Designing a nanobody against the toxin Doc

A glutamate near the end of a helix marks this site on Doc, a toxin from Bacillota. It places a negative charge one turn away from a hydrophobic methionine. All structures and binding changes here come from computer prediction, not laboratory measurement.

Target sequence: MKRLTRHQVLRLHTMLINETGGCYGLRDEGLLDSALNAPFQSFDGEDLYQTVPAKAARLGFSLINNHAFIDGNKRIGILVMLTFLEMNGFTPDCTDDELIQLGLQLAAGQMDDRQLLDWIIDHV

Starting nanobody: QVQLQESGGGLVQPGGSLRLSCAASGSSITNYIMGWYRQDPGKGRELVALIDSDGNSLYAGSVKGRFTISRDNAKNTVYLEMSSLKPEDTAVYYCNAMRISRDDPLRRFWGQGTQVTVSS

Predicted starting complex, target first:
């Protein structure tokens, strides 16, 4: 299973801020590490998130909601989630409006990672 | 809406070089993060390289030092210069355009792909 490294995520965030404006940098390194590791957690030798879509949902949710970056947490969460899916053979098909609504719902706390998983499954 | 067309693929020997081009139409790529991905049959697309509007680049570890992404905004074109090619680089290569703004979501556009085959 292919995954983005911490370094790649930080570089993507820098590129994102370069394009959108806002403040570079992390608010909390521990919150970033928590978000990046959460999809790959296991219990009693069993992965908590067993499929690529389930891992992607947890990854996107945790990046958006942990607020590890000063700016761009919504955008980096969606970018990393979509990139992770594509690296692992899933190419989501959705409109710009659907992505806008997804980002708004996640940022407002209106969607959890299980609902995000359902969204991913419906669009791949 | 941007439309992307890749070209420059082909058959090349190990150790050889190729230059891929991605011509964009419909919109200027000036405000896009541009990229190259590659895909083996039956597998997911692998990120190869990204380049932002300022020319900053990111490479996959497997191609760093061998591939160079560049952009020519005046020609509305992105390039991937590939050297020291290996059989493992055999794939369909896709151009990608990403538009990100402060107030709207990520928008992503894909080309049709161009085949690169590295074989003796």
């Amino acid at each position: 299973m292919k995954r983005l490294t911490r370094h790649q995520v930080l570089r993507l965030h820098t590129m994102l801020i370069n394009e959108t404006g806002g403040c570079y940098g992390l608010r909390d390194e521990g919150l970033l590490d928590s978000a990046l590791n959460a999809p790959f957690q296991s219990f009693d030798g069993e992965d908590l998130y067993q499929t690529v879509p389930a891992k992607a949902a947890r990854l996107g949710f945790s990046l958006i909601n942990n607020h590890a970056f000063i700016d761009g947490n919504k955008r980096i969460g969606i970018l990393v989630m979509l990139t992770f899916l594509e690296m692992n053979g899933f190419t989501p098909d959705c409109t710009d409006d659907e992505l806008i609504q997804l980002g708004l719902q996640l940022a407002a706390g209106q969607m959890d990672d299980r609902q995000l998983l359902d969204w991913i499954i419906d669009h791949v | 809406q941007v439309q992307l067309q890749e070209s420059g693929g082909g058959l090349v020997q190990p150790g050889g070089s190729l230059r891929l081009s991605c011509a964009a139409s419909g919109s200027s790529i000036t405000n896009y993060i541009m990229g190259w991905y590659r895909q083996d049959p039956g597998k997911g697309r692998e990120l190869v390289a990204l380049i932002d509007s300022d020319g900053n680049s990111l490479y996959a570890g497997s191609v760093k030092g061998r591939f160079t992404i560049s952009r020519d905004n005046a020609k509305n074109t992105v390039y991937l210069e590939m050297s020291s090619l290996k059989p493992e680089d055999t794939a369909v290569y896709y151009c990608n355009a990403m538009r990100i703004s402060r107030d709207d979501p990520l928008r992503r556009f894909w080309g049709q792909g161009t085949q690169v085959t590295v074989s003796s």

Numbering runs sequentially along each chain, without an antibody scheme. The glutamate is target E19 and the methionine is M15. At the start, the nanobody's binding loops CDR1 and CDR2 meet this pair, while CDR3 reaches toward target L79, E86 and D96. Each round mutates the parent sequence, meaning the best design so far.

Round 1, I33K/S57W, gives a far poorer predicted binder and is dropped. In the parent sequence, I33 of CDR1 rests against target M15 and E19, and S57 of CDR2 has a backbone hydrogen bond with target R11. The variant cannot be placed reliably. A charge in a packed position or an oversized ring could be responsible.

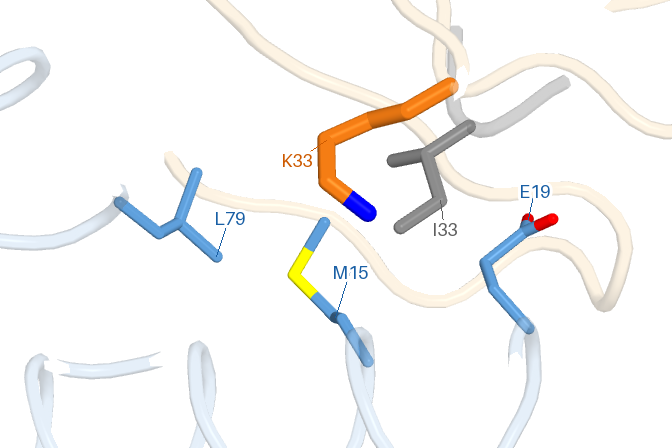
I33K beside target M15, E19 and L79, with the old side chain gray, the new one orange and target residues blue. The close-ups each come from a single predicted structure, whose polar contacts are dashed; only those that persist from model to model count as bonds in the text.

Round 2, T30I/N31G in CDR1, is predicted to strengthen binding greatly and becomes the parent sequence. T30 has no steady contact, and I30 only grazes target E19. N31 also just brushes E19, whereas G31 forms a backbone hydrogen bond to it. Binder R45 and L47, in the framework, gain backbone hydrogen bonds with target T91 and E86, although some loop contacts disappear. Glycine's flexibility may let the main chain approach the glutamate, but this round cannot separate the mutations.

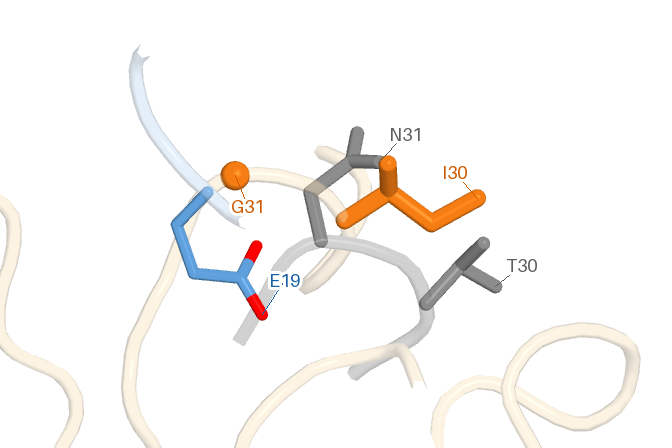
T30I and N31G near target E19.

Round 3, Y32W/L50M, underperforms in silico, and neither mutation is kept. Y32 in CDR1 has a backbone hydrogen bond to target E19, which W32 hardly reaches. In CDR2, M50 settles against target L12, which L50 only skims. The added packing apparently fails to repay the lost bond.

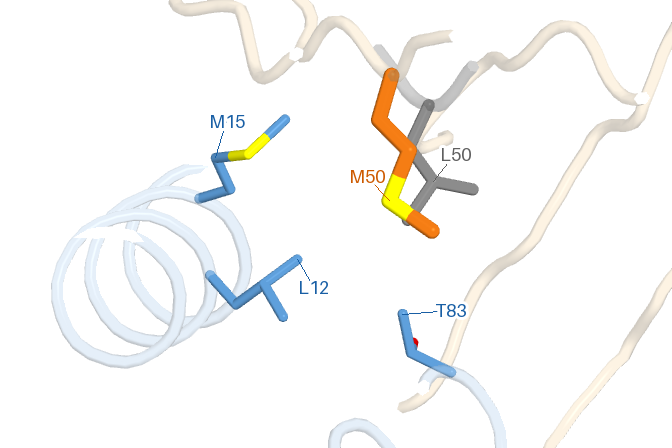
L50M among target L12, M15 and T83.

Round 4, L106R/R108N in CDR3, is computed to be highly unfavorable. Binder L106 lies among target I78, L82 and L99, and binder R108 forms a salt bridge with target E86. No dependable arrangement emerges for the variant. Putting a charge on a greasy patch and removing an ion pair are both plausible costs.

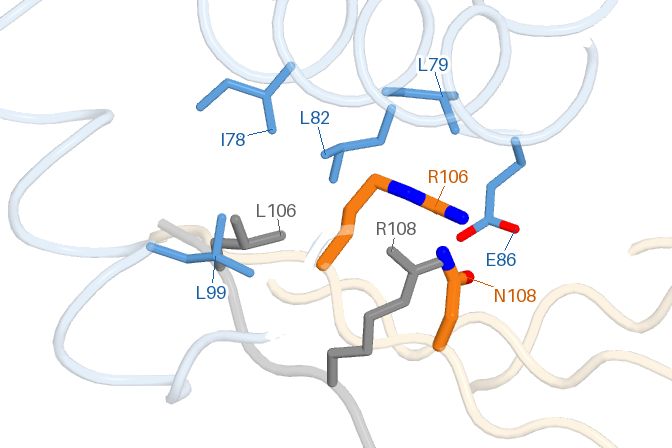
L106R and R108N with target I78, L79, L82, E86 and L99.

In round 5, G31N/N56S is predicted to weaken binding sharply. Restoring asparagine at 31 loses the backbone bond to target E19, and S56 in CDR2 keeps little of N56's contact with target M15. The nanobody shifts, and its Y37 lets go of target E86. Either mutation could contribute.

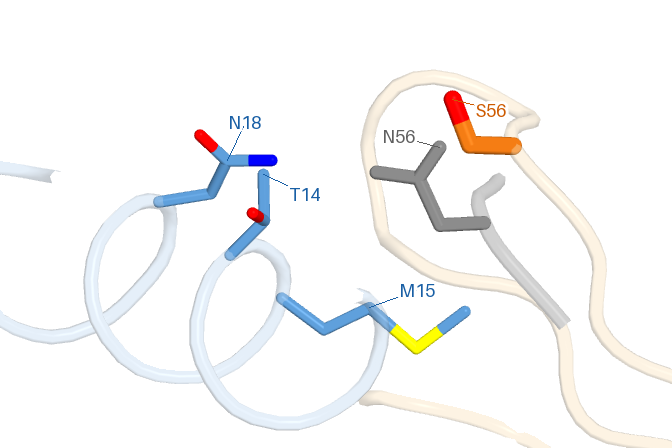
N56S next to target T14, M15 and N18.

Round 6 brings G31V/P105H, a much poorer predicted binder. V31 loses the backbone bond to target E19, while binder position 105, in CDR3, moves from target L104 to target I100. Branched valine may resist a backbone shape that glycine adopts easily, though the histidine's share is unknown.

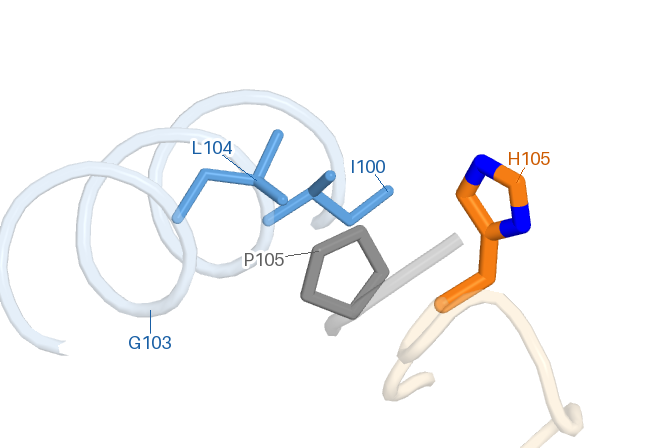
P105H near target I100, G103 and L104.

Round 7, G31D alone, is predicted to be very harmful. The bond to target E19 goes again, the nanobody shifts, and framework bonds to target T91 and E86 break. Here position 31 is isolated. Charge repulsion may contribute, but variants with neutral asparagine or valine lose the same bond to E19, suggesting that having a side chain is itself the difficulty.

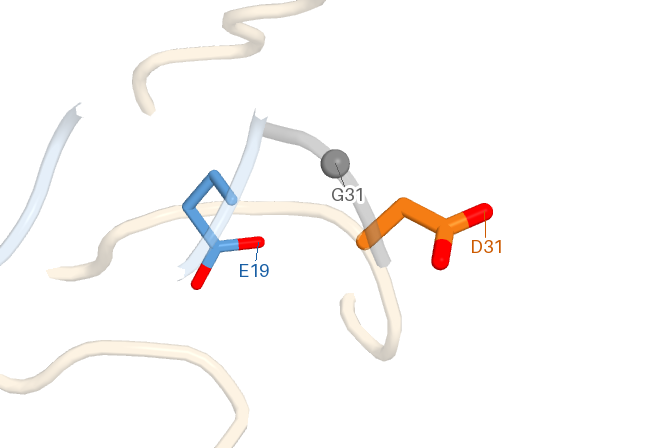
G31D beside target E19.

Round 8, G31N/P105I, underperforms badly in silico. Binder I105 lies against target D96 and I100 instead of L104, and N31 makes only glancing contact with target E19. The result matches the other replacements of G31, so it says little about isoleucine at 105.

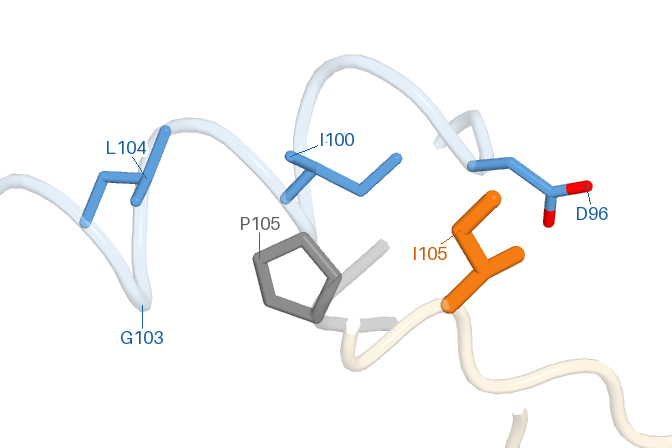
P105I with target D96, I100, G103 and L104.

In round 9, D52I in CDR2 is computed to be strongly unfavorable. D52 touches target M15 and E19 and hydrogen bonds to target N18. Isoleucine keeps the packing and removes a negative charge near E19, but its side chain cannot hydrogen bond. A small polar group seems worth more here than relief from repulsion.

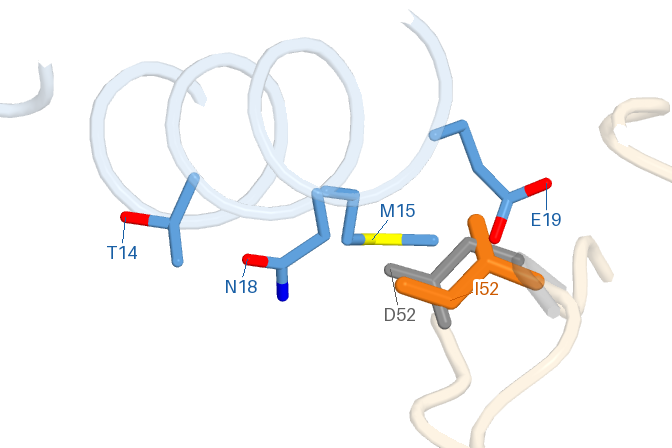
D52I among target T14, M15, N18 and E19.

Round 10, L106I, is predicted to weaken binding considerably. Leucine touches target I78, L82 and L99, whereas isoleucine touches I78 and L79, and binder G31 loses its bond to target E19. Branching closer to the backbone may reseat this version of the loop, with effects that reach CDR1.

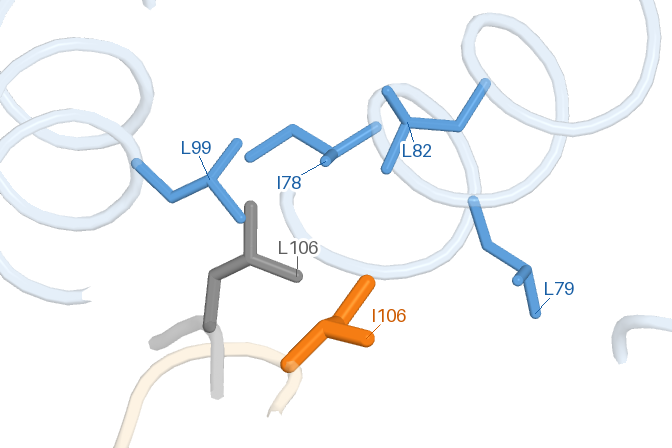
L106I against target I78, L79, L82 and L99.

Round 11, I100V in CDR3, yields a poorer predicted binder. Binder I100 contacts target L16, R75, I78 and L79 and has a backbone hydrogen bond with target T20. Valine lacks that bond and lies against target L16, E19 and T20. One carbon smaller, it probably cannot span the same hydrophobic surface.

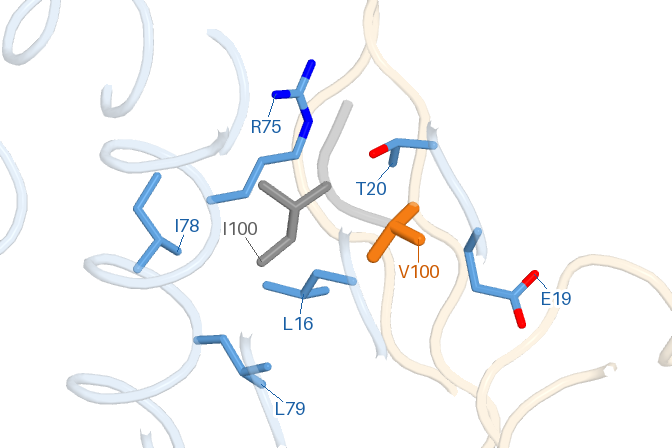
I100V with target L16, E19, T20, R75, I78 and L79.

In round 12, D52Y is predicted to be severely harmful. The variant has no trustworthy placement, so its contacts are unknown. Tyrosine may be too large for the spot where aspartate bonds to target N18, which agrees with the preference for a small polar residue inferred from D52I.

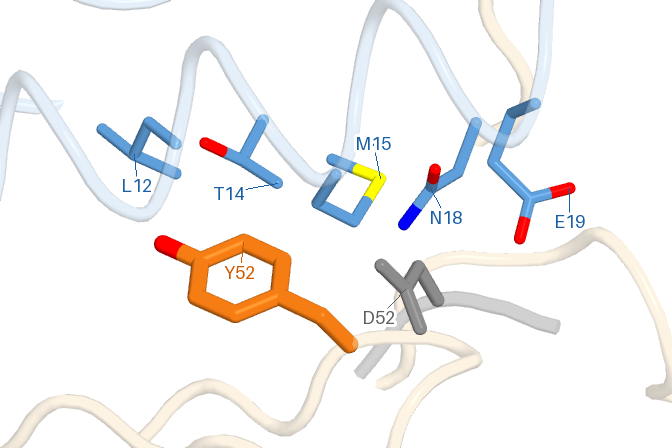
D52Y near target L12, T14, M15, N18 and E19.

Round 13, P105R, outperforms the parent sequence in silico and is carried forward with T30I/N31G. Arginine rests against target L104 as proline does, with no new salt bridge. Nearby, binder R102 gains contact with target T20 and G21, and binder D104 with target A107, while some other contacts lapse. The residue's own contacts do not explain the gain, which may come from an adjustment of the loop.

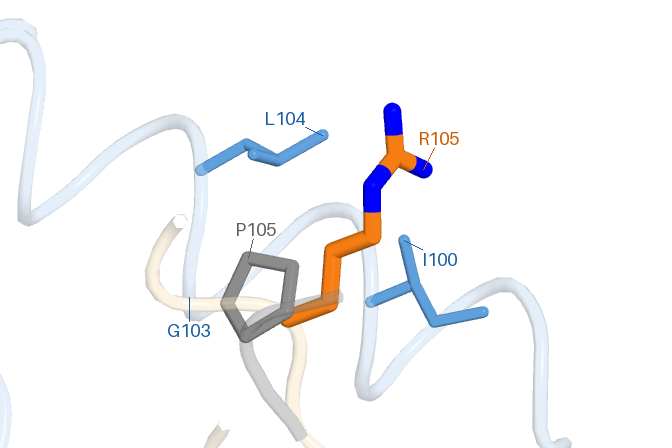
P105R beside target I100, G103 and L104.

Round 14, S101P/L106I, is computed to be favorable, and both mutations join the parent sequence. P101, like serine, only brushes target T20 and R75. Binder position 106 goes from touching target L82 and L99 to touching I78, L99 and G103. Recall that L106I alone is strongly unfavorable in the round 10 prediction. Proline at 101, the inherited R105, or both may shape the loop so that isoleucine now fits.

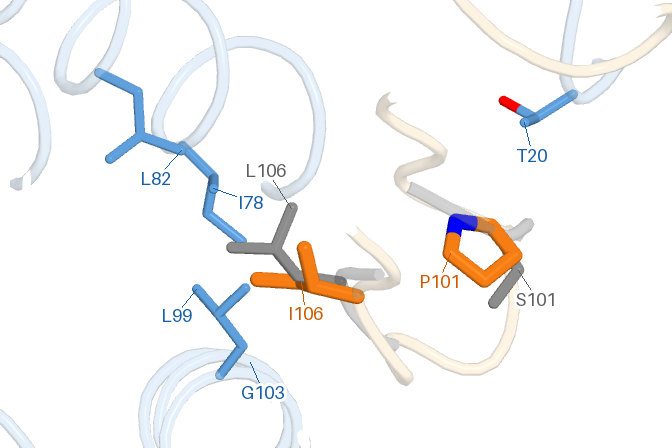
S101P and L106I with target T20, I78, L82, L99 and G103.

Round 15, R107Y in CDR3, is predicted to be harmless but no real help, and is not kept. Tyrosine leans on target I100, which arginine scarcely meets. However, binder R71 loses its salt bridge to target E19, and binder R102 its packing against target R75. The changes may roughly cancel.

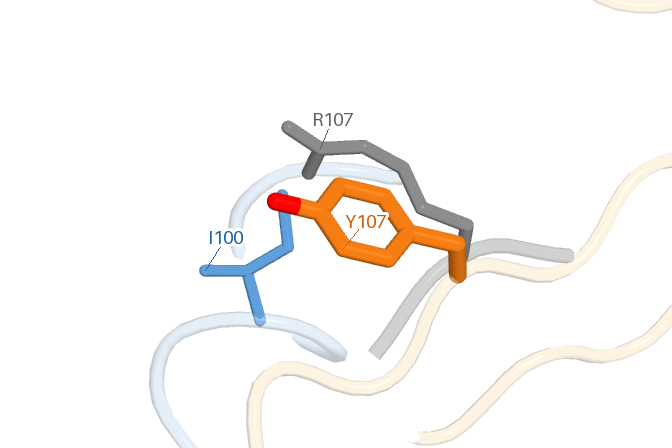
R107Y next to target I100.

Round 16, L58P/I100P, produces a far poorer predicted binder. L58 in CDR2 covers target Q8 and L12, while binder I100 contacts target R75, I78 and L79 and has a backbone bond with T20. The variant cannot be positioned with confidence. Proline has less reach, restricts the backbone and lacks an amide hydrogen, so it could disrupt either position.

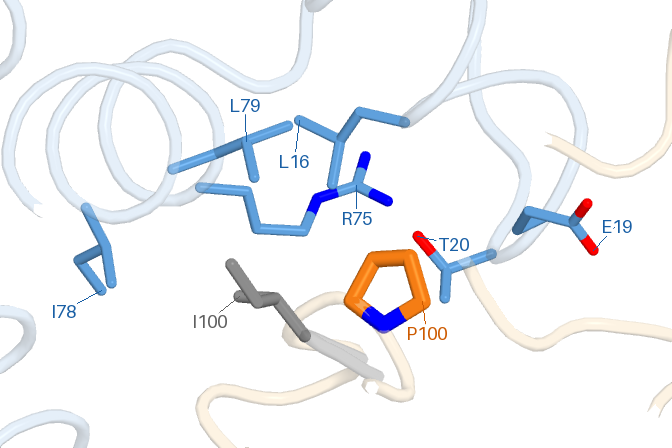
I100P, laid onto the parent sequence's pose, with target L16, E19, T20, R75, I78 and L79.

The best design is that of round 14, carrying T30I/N31G/S101P/P105R/L106I. It is a far better predicted binder than the start, and its interface is modelled with confidence.

Final nanobody: QVQLQESGGGLVQPGGSLRLSCAASGSSIIGYIMGWYRQDPGKGRELVALIDSDGNSLYAGSVKGRFTISRDNAKNTVYLEMSSLKPEDTAVYYCNAMRIPRDDRIRRFWGQGTQVTVSS

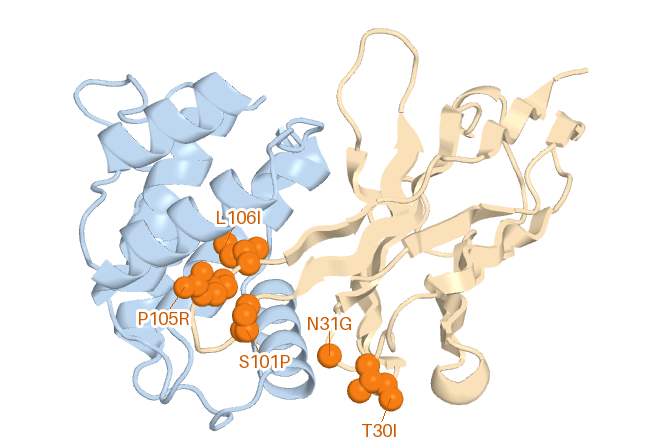
The final complex, with the target pale blue, the binder pale orange and side chains that differ from the start as orange spheres.

The predictions favor a binder that surrounds target E19 with polar partners: backbone hydrogen bonds from binder G31, Y32 and S53, and a salt bridge from binder R71. They prefer glycine at 31 and a small hydrogen-bonding aspartate at 52, facing target N18. Hydrophobic binder residues I33, L58, I100 and I106 cover target L12, M15, I78, L79 and L99. Binder Y37, L47 and R108 hold target E86, although their individual contributions are untested.

The predictions argue against a side chain at binder position 31, a bulky or greasy one at 52, and a shorter one at 100. Less certainly, since these mutations come in pairs, they disfavor positive charge at 33 or 106 and proline at 58 or 100. They favor arginine at 105, and support isoleucine at 106 only in the loop that also carries P101 and R105.